# Fitting a helical minibinder to a Trp repressor family protein

The binder covers a mostly helical surface of its target, a Trp operon repressor family protein from the Terrabacteria group. The patch combines small polar side chains, positive charges and a phenylalanine, with the target's N-terminus alongside.

Target sequence: MNPKLKTHDTDLLCEAILSLQTVDECYAFLEDILTISELQSIAQRLAVARMLDEGQTYDDIEKVTGASSATISRVKRCLSFGADGYRIVLDRTKK

Starting binder, 89 residues: SREEVKKILERILRIVKFYEDILFNLLQEAKNGNPIALEIMKIIHILFGESEDPDEVDNYKSLQETVFEIYDVLYDIHDALEKAIKALQ

The predicted pose of the binder on its target:
């Protein structure tokens, strides 16, 4: 983990996320702390990560998610060489 | 002119994408144990890393983090260029 990420406030944010127990609580918290644009960007990155993990093409990912090539490039890097955060979530939420 | 600026931005965008690919391949080669890739990452860390601790060049995770920071700069430039080019269409 990048040590520049750890602050008192970022620790508190992580604890707040871990306290959420239902999807409705997640929506309420995210709606309060993010703008619609911010939430859409974060959700898009997760959708890109899922499609990359499934082996889908960049063209299909762009068509389905609307993500830019910049976004796809960064998500690809984080999936391959990162803190494994996408891997953790994708494995736990895959059905 | 508007068209001339757009062409310059598109050329810069191709260069940025090229360096993104280079850094991705560097990370892959270092993960696969290529000693030349590891030495290149050490050089990058010496040049662009923020720590003055000389022992960090022997810490593979620290070498990766410097490359990730450069990648994030390239992402910001890539994103800004795509938005600027779109605005000129």
């Amino acid at each position: 983990m990048n040590p520049k990420l750890k602050t008192h406030d970022t620790d508190l944010l992580c604890e707040a996320i871990l306290s959420l127990q239902t999807v409705d609580e997640c929506y309420a918290f995210l709606e309060d702390i993010l703008t619609i644009s911010e939430l859409q960007s974060i959700a898009q990155r997760l959708a890109v990560a899922r499609m990359l993990d499934e082996g889908q093409t960049y063209d299909d990912i762009e068509k389905v998610t609307g993500a830019s090539s910049a976004t796809i490039s960064r998500v690809k890097r984080c999936l391959s060489f990162g803190a494994d955060g996408y891997r953790i979530v994708l494995d736990r939420t895959k059905k | 002119s508007r068209e001339e600026v757009k062409k310059i931005l598109e050329r810069i965008l191709r260069i940025v994408k090229f360096y993104e690919d280079i850094l991705f391949n560097l990370l892959q080669e270092a993960k696969n144990g290529n000693p030349i890739a590891l030495e290149i990452m050490k050089i990058i860390h010496i040049l662009f890393g923020e720590s003055e601790d000389p022992d960090e060049v022997d810490n593979y995770k620290s070498l990766q983090e410097t490359v990730f920071e450069i990648y994030d700069v390239l992402y910001d430039i890539h994103d800004a260029l795509e938005k600027a080019i779109k605005a000129l269409q």

Every structure here is computed, and each gain, loss or tie is an estimate with no measurement behind it. Each candidate carries substitutions in the parent, the best binder so far. Residues belong to the binder unless marked as the target's.

## 1. Y71M

On helix 4, Y71 hydrogen-bonds to target S73 and lies against target R77. What happens with methionine there?

The candidate ranks better and becomes the parent. M71 keeps the R77 contact without the hydrogen bond. Elsewhere, E20 loses its bond to target S73, while K31 gains one to the backbone of target S80 and E65 pairs with target K4. A flexible side chain may let the helices settle more comfortably.

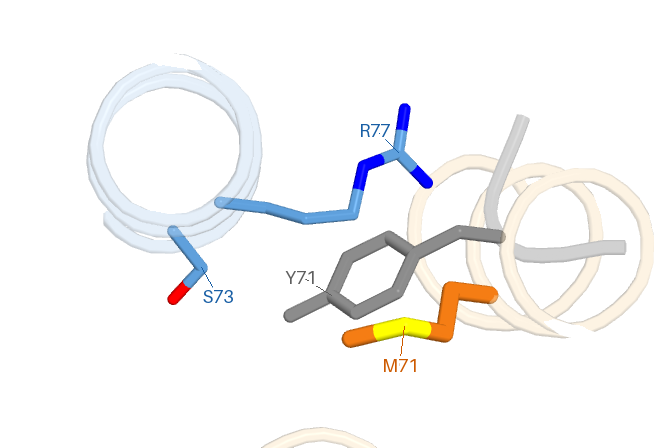
Y71M near target S73 and R77, with the old side chain gray, the new orange and target residues blue. These views use one predicted model apiece and draw its polar contacts as dashes; the text follows the consensus of the predictions, so the two can differ.

## 2. Q64H and D72M

Q64 grazes target F81, and D72 forms salt bridges with target R74 and R77. How do histidine and methionine compare?

This pair ranks far worse. H64 touches F81 and bonds to its backbone, while M72 merely rests against the arginines. Losing their negative partner is the likeliest cost, though neither substitution is tested alone.

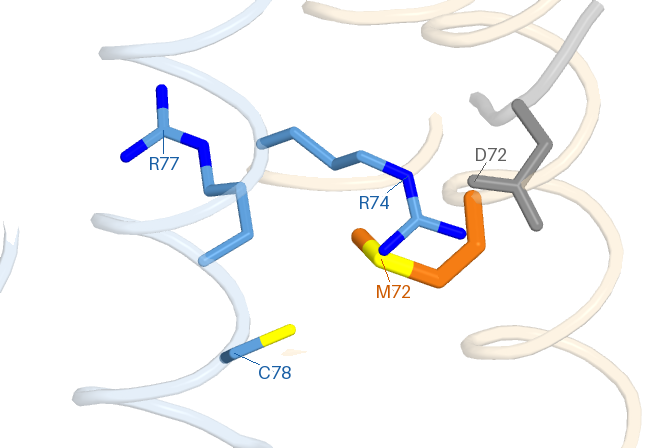
D72M beside target R74, R77 and C78.

## 3. Q28E

Q28, on helix 1, leans on target F81. Does a charge matter here?

The ranking hardly moves, so the parent stays. E28 touches the same ring, suggesting that this contact does not depend on the amide.

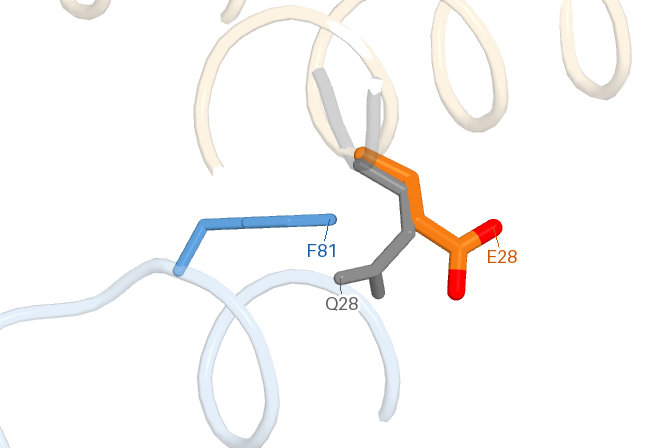
Q28E beside target F81.

## 4. Y75Q

Y75 lies across target S73, R74 and R77 and hydrogen-bonds to the S73 backbone. Can glutamine do that job?

It ranks far worse, with no reliable placement of the binder. Glutamine can form hydrogen bonds, but probably cannot replace the broad ring against the arginines.

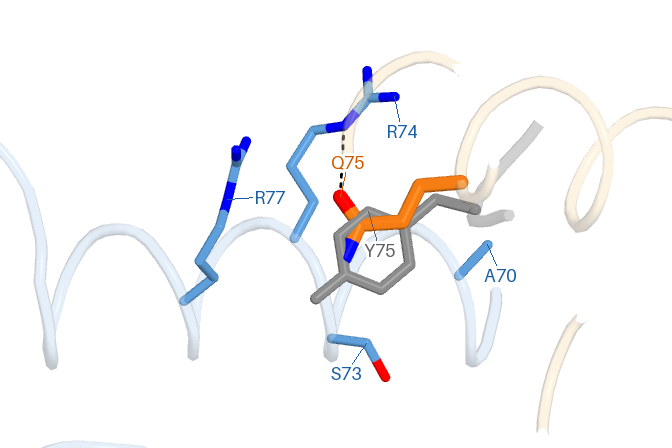
Y75Q with target A70, S73, R74 and R77.

## 5. E56D and V73I

Neither E56 on helix 3 nor V73 on helix 4 touches the target consistently. What do conservative substitutions do there?

The candidate ranks level with the parent and is set aside. Both positions remain out of steady contact, and E65 loses its salt bridge to target K4 at no evident cost.

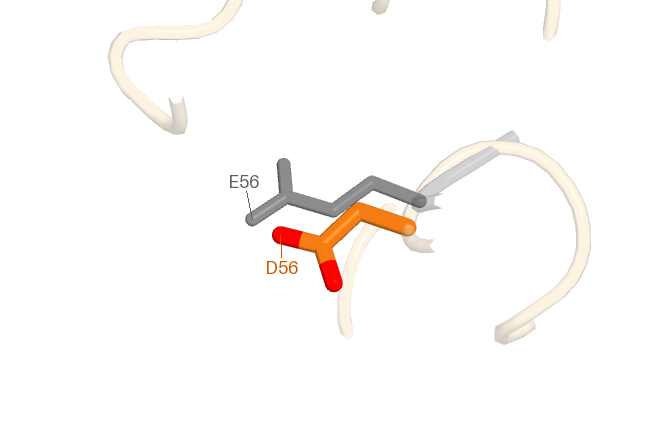
E56D, with no target residue close enough to draw.

## 6. F68L, M71F and E82P

F68 contacts target R77 and F81, M71 also meets R77, and E82 hydrogen-bonds to target S69. What follows from changing all three?

The result ranks far worse, and the modelled complex becomes uncertain. Reshaping both neighbours of R77 may spoil the fit, and proline can disturb a helix, but the effects cannot be separated here.

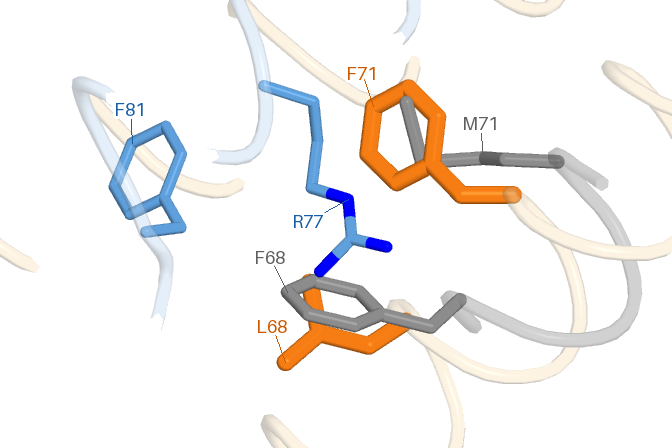
F68L and M71F near target R77 and F81.

## 7. M71D and H78G

M71 rests on target R77, while H78 covers target S69 and A70 and hydrogen-bonds to the serine. How do smaller residues fare?

They rank far worse, leaving the binder's position unresolved. Aspartate offers the arginine a charge but little nonpolar surface, and glycine removes a side chain while loosening the helix. Either could be responsible.

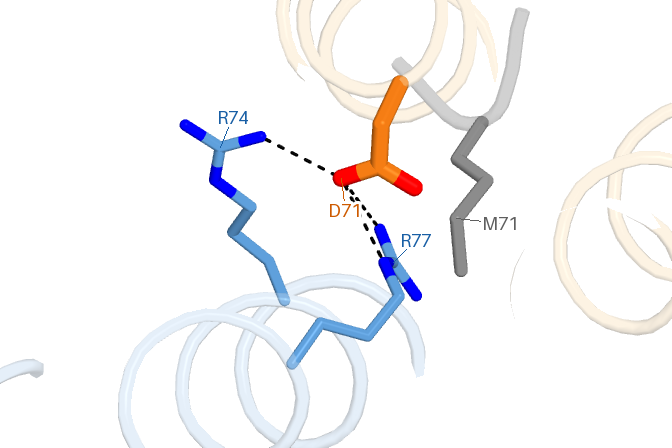
M71D near target R74 and R77.

## 8. E20Y and Y75H

E20 only brushes target S73, whereas Y75 spans target S73, R74 and R77. What if one gains a ring and the other takes a smaller one?

Together they rank far worse, and no dependable binding arrangement emerges. As with glutamine, position 75 may lack the size it needs, although Y20 could also contribute.

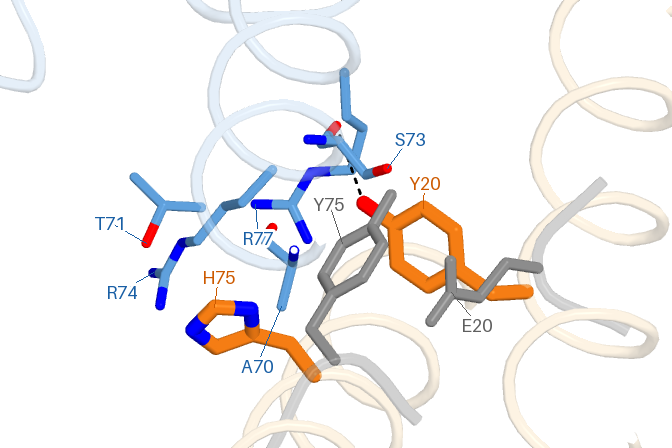
Y75H and E20Y with target A70, T71, S73, R74 and R77.

## 9. D79Q and E82P

D79 and E82 hydrogen-bond to target S68 and S69, respectively. How much rests on these acids?

The candidate ranks about the same and is not kept. Q79 retains the S68 bond and reaches target A70, while P82 has no lasting contact. Proline is tolerated in this setting, which shifts suspicion in candidate 6 toward F68L and M71F.

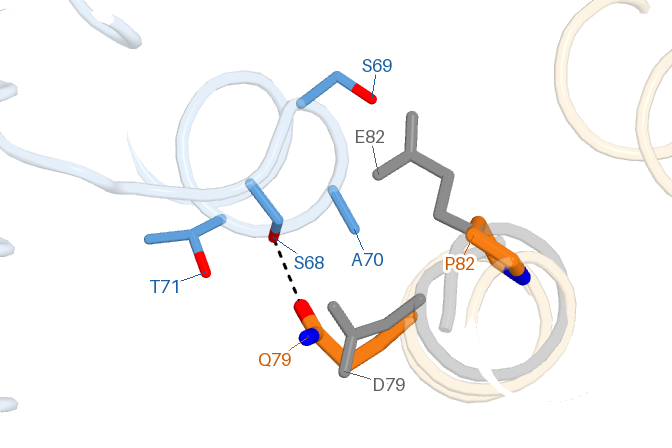
D79Q and E82P beside target S68, S69, A70 and T71.

## 10. K17R, L27K and E50Q

L27 sits against target F81, while K17 and the loop residue E50 skim target S69 and K4, respectively. What does a more positive binder achieve?

It ranks far worse. R17 stays marginal, Q50 makes no consistent contact, and K27 still meets F81, but D72 loses its salt bridge to target R74. Added positive charge may suit this basic patch poorly, especially in place of leucine.

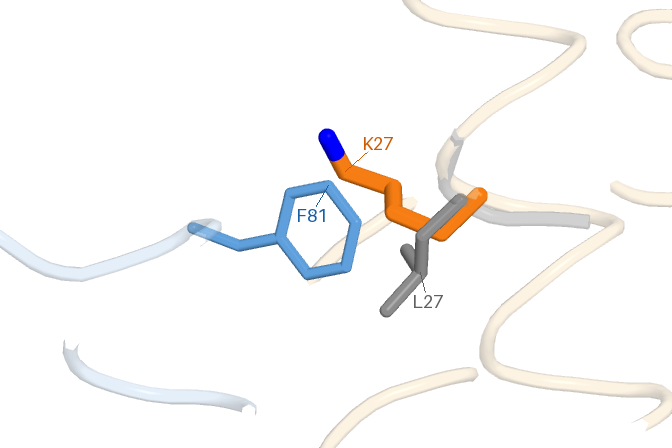
L27K beside target F81.

## 11. E65I and D79G

E65 hydrogen-bonds to target N2 and pairs with target K4, and D79 bonds to target S68. What comes of removing both acids?

The candidate ranks better and takes over as parent. I65 lies against N2, and G79 just grazes target A70. F24 gains contact with target R77, and F68 with target G82. Closer packing may outweigh the lost polar bonds, though neither substitution can claim the credit alone.

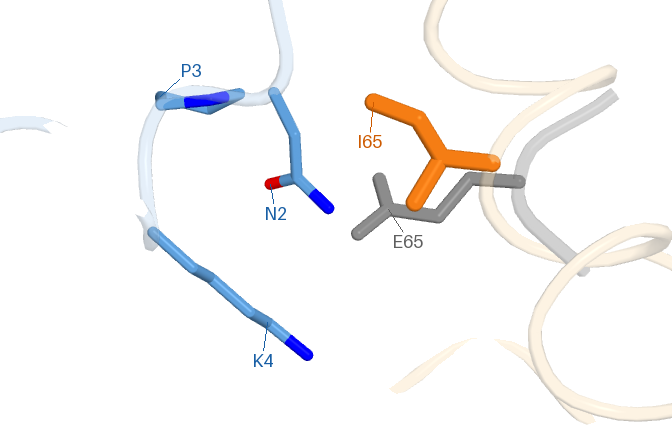
E65I near target N2, P3 and K4.

## 12. I65E and F68I

I65 touches target N2, and F68 meets target R77, F81 and G82. What about restoring glutamate while trading the ring for isoleucine?

The ranking is essentially unchanged, and the parent stands. E65 scarcely reaches N2, while I68 keeps R77 and F81. Position 68 apparently need not be aromatic, and isoleucine at 65 seems dispensable.

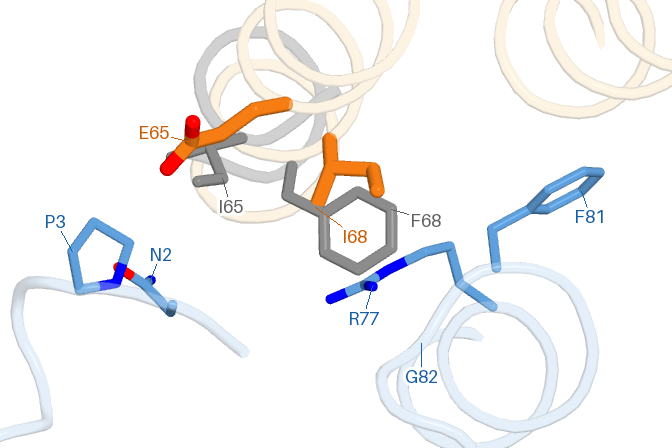
F68I and I65E with target N2, P3, R77, F81 and G82.

## 13. L27M and H78F

L27 contacts target F81, and H78 both covers target S69 and A70 and bonds to the serine. How do methionine and phenylalanine serve?

The pair ranks far worse. M27 reaches target R77 as well as F81. F78 keeps the packing but cannot make the hydrogen bond, and E82 loses its own bond to S69. Stranding that serine is a plausible cause, though M27 may share the blame.

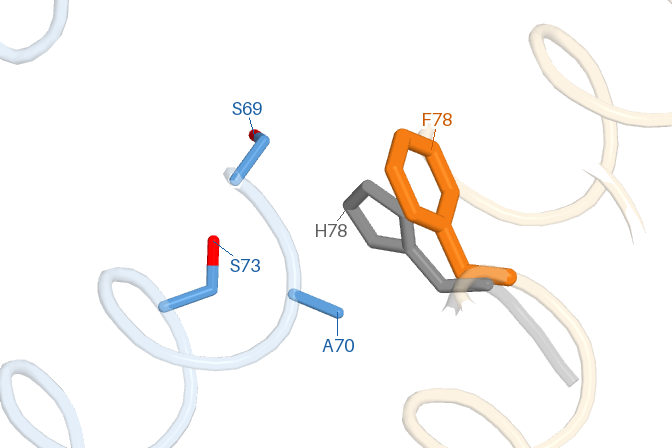
H78F beside target S69, A70 and S73.

## 14. K17R

K17 barely reaches target S69. What does arginine do by itself?

It ranks on a par with the parent, which remains in place. R17 is just as peripheral, so the drop in candidate 10 more likely involves L27K or E50Q.

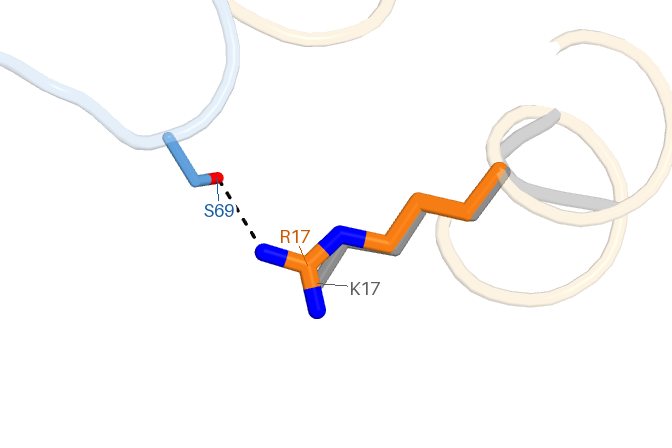
K17R near target S69.

## 15. L27E and E82R

L27 adjoins target F81, and E82 bonds to target S69. Does it matter if one becomes acidic and the other basic?

This candidate ranks far worse and has no trustworthy docked position. Every replacement of L27 accompanies a large drop, hinting that leucine fits particularly well, but each comes with other substitutions.

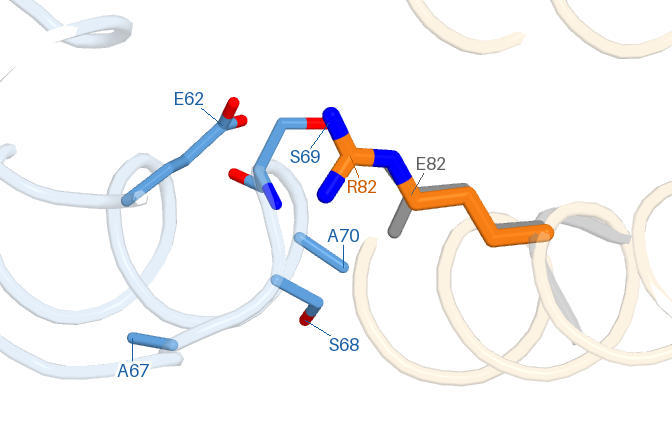
E82R laid onto the parent's pose, with target E62, A67, S68, S69 and A70.

## 16. Q28L, L63Q and Q64K

Q28 leans on target F81, Q64 now bonds to that residue's backbone, and L63 has no regular target contact. How does this combination fare?

It ranks better and is carried forward. L28 touches the ring, K64 keeps the backbone bond, and Q63 stays out of steady contact. Leucine may suit the aromatic surface, but these largely unchanged contacts do not explain the gain.

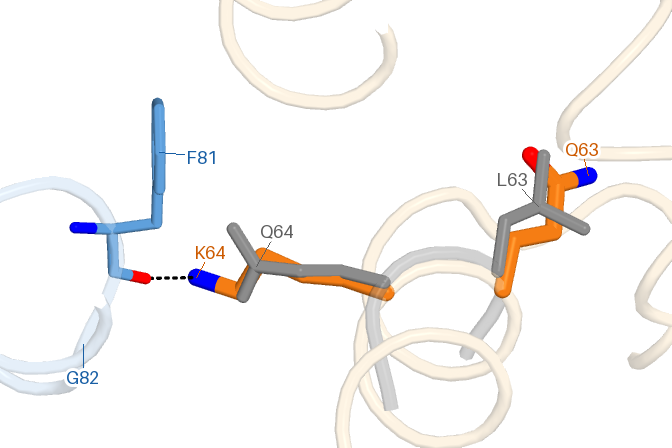
Q64K and L63Q near target F81 and G82.

## What the target asks of a binder

Candidate 16 is the best overall, carrying Q28L, L63Q, Q64K, E65I, Y71M and D79G. It ranks far better than the start, and its interface is predicted with confidence.

Final binder: SREEVKKILERILRIVKFYEDILFNLLLEAKNGNPIALEIMKIIHILFGESEDPDEVDNYKSQKITVFEIMDVLYDIHGALEKAIKALQ

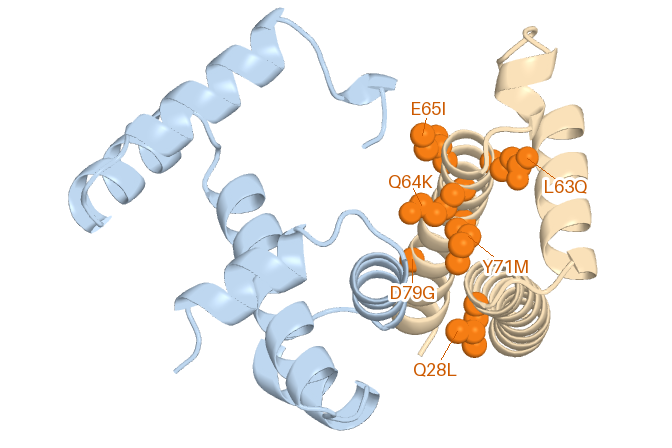
The final complex, with the target pale blue, the binder pale orange and side chains that differ from the start as orange spheres.

The predictions favor nonpolar packing around target F81, supplied by F24, L27, L28 and F68, with K31 and K64 bonding to the nearby target backbone. Position 68 can also accept isoleucine, and position 28 accepts polar residues.

At target R74 and R77, they favor flexible methionine at 71, a broad tyrosine at 75 and negative charge from D72, joined by D76 in the final model. At target S69 and A70, they favor H78, which both packs and hydrogen-bonds. E50 and E69 pair with target K4, while the acids at 65, 79 and 82 appear replaceable.

The clearest thing to avoid is trading Y75 for a smaller polar residue. Replacing L27, neutralizing D72 or removing the polar ring at 78 also looks risky, though that evidence comes only from combined substitutions.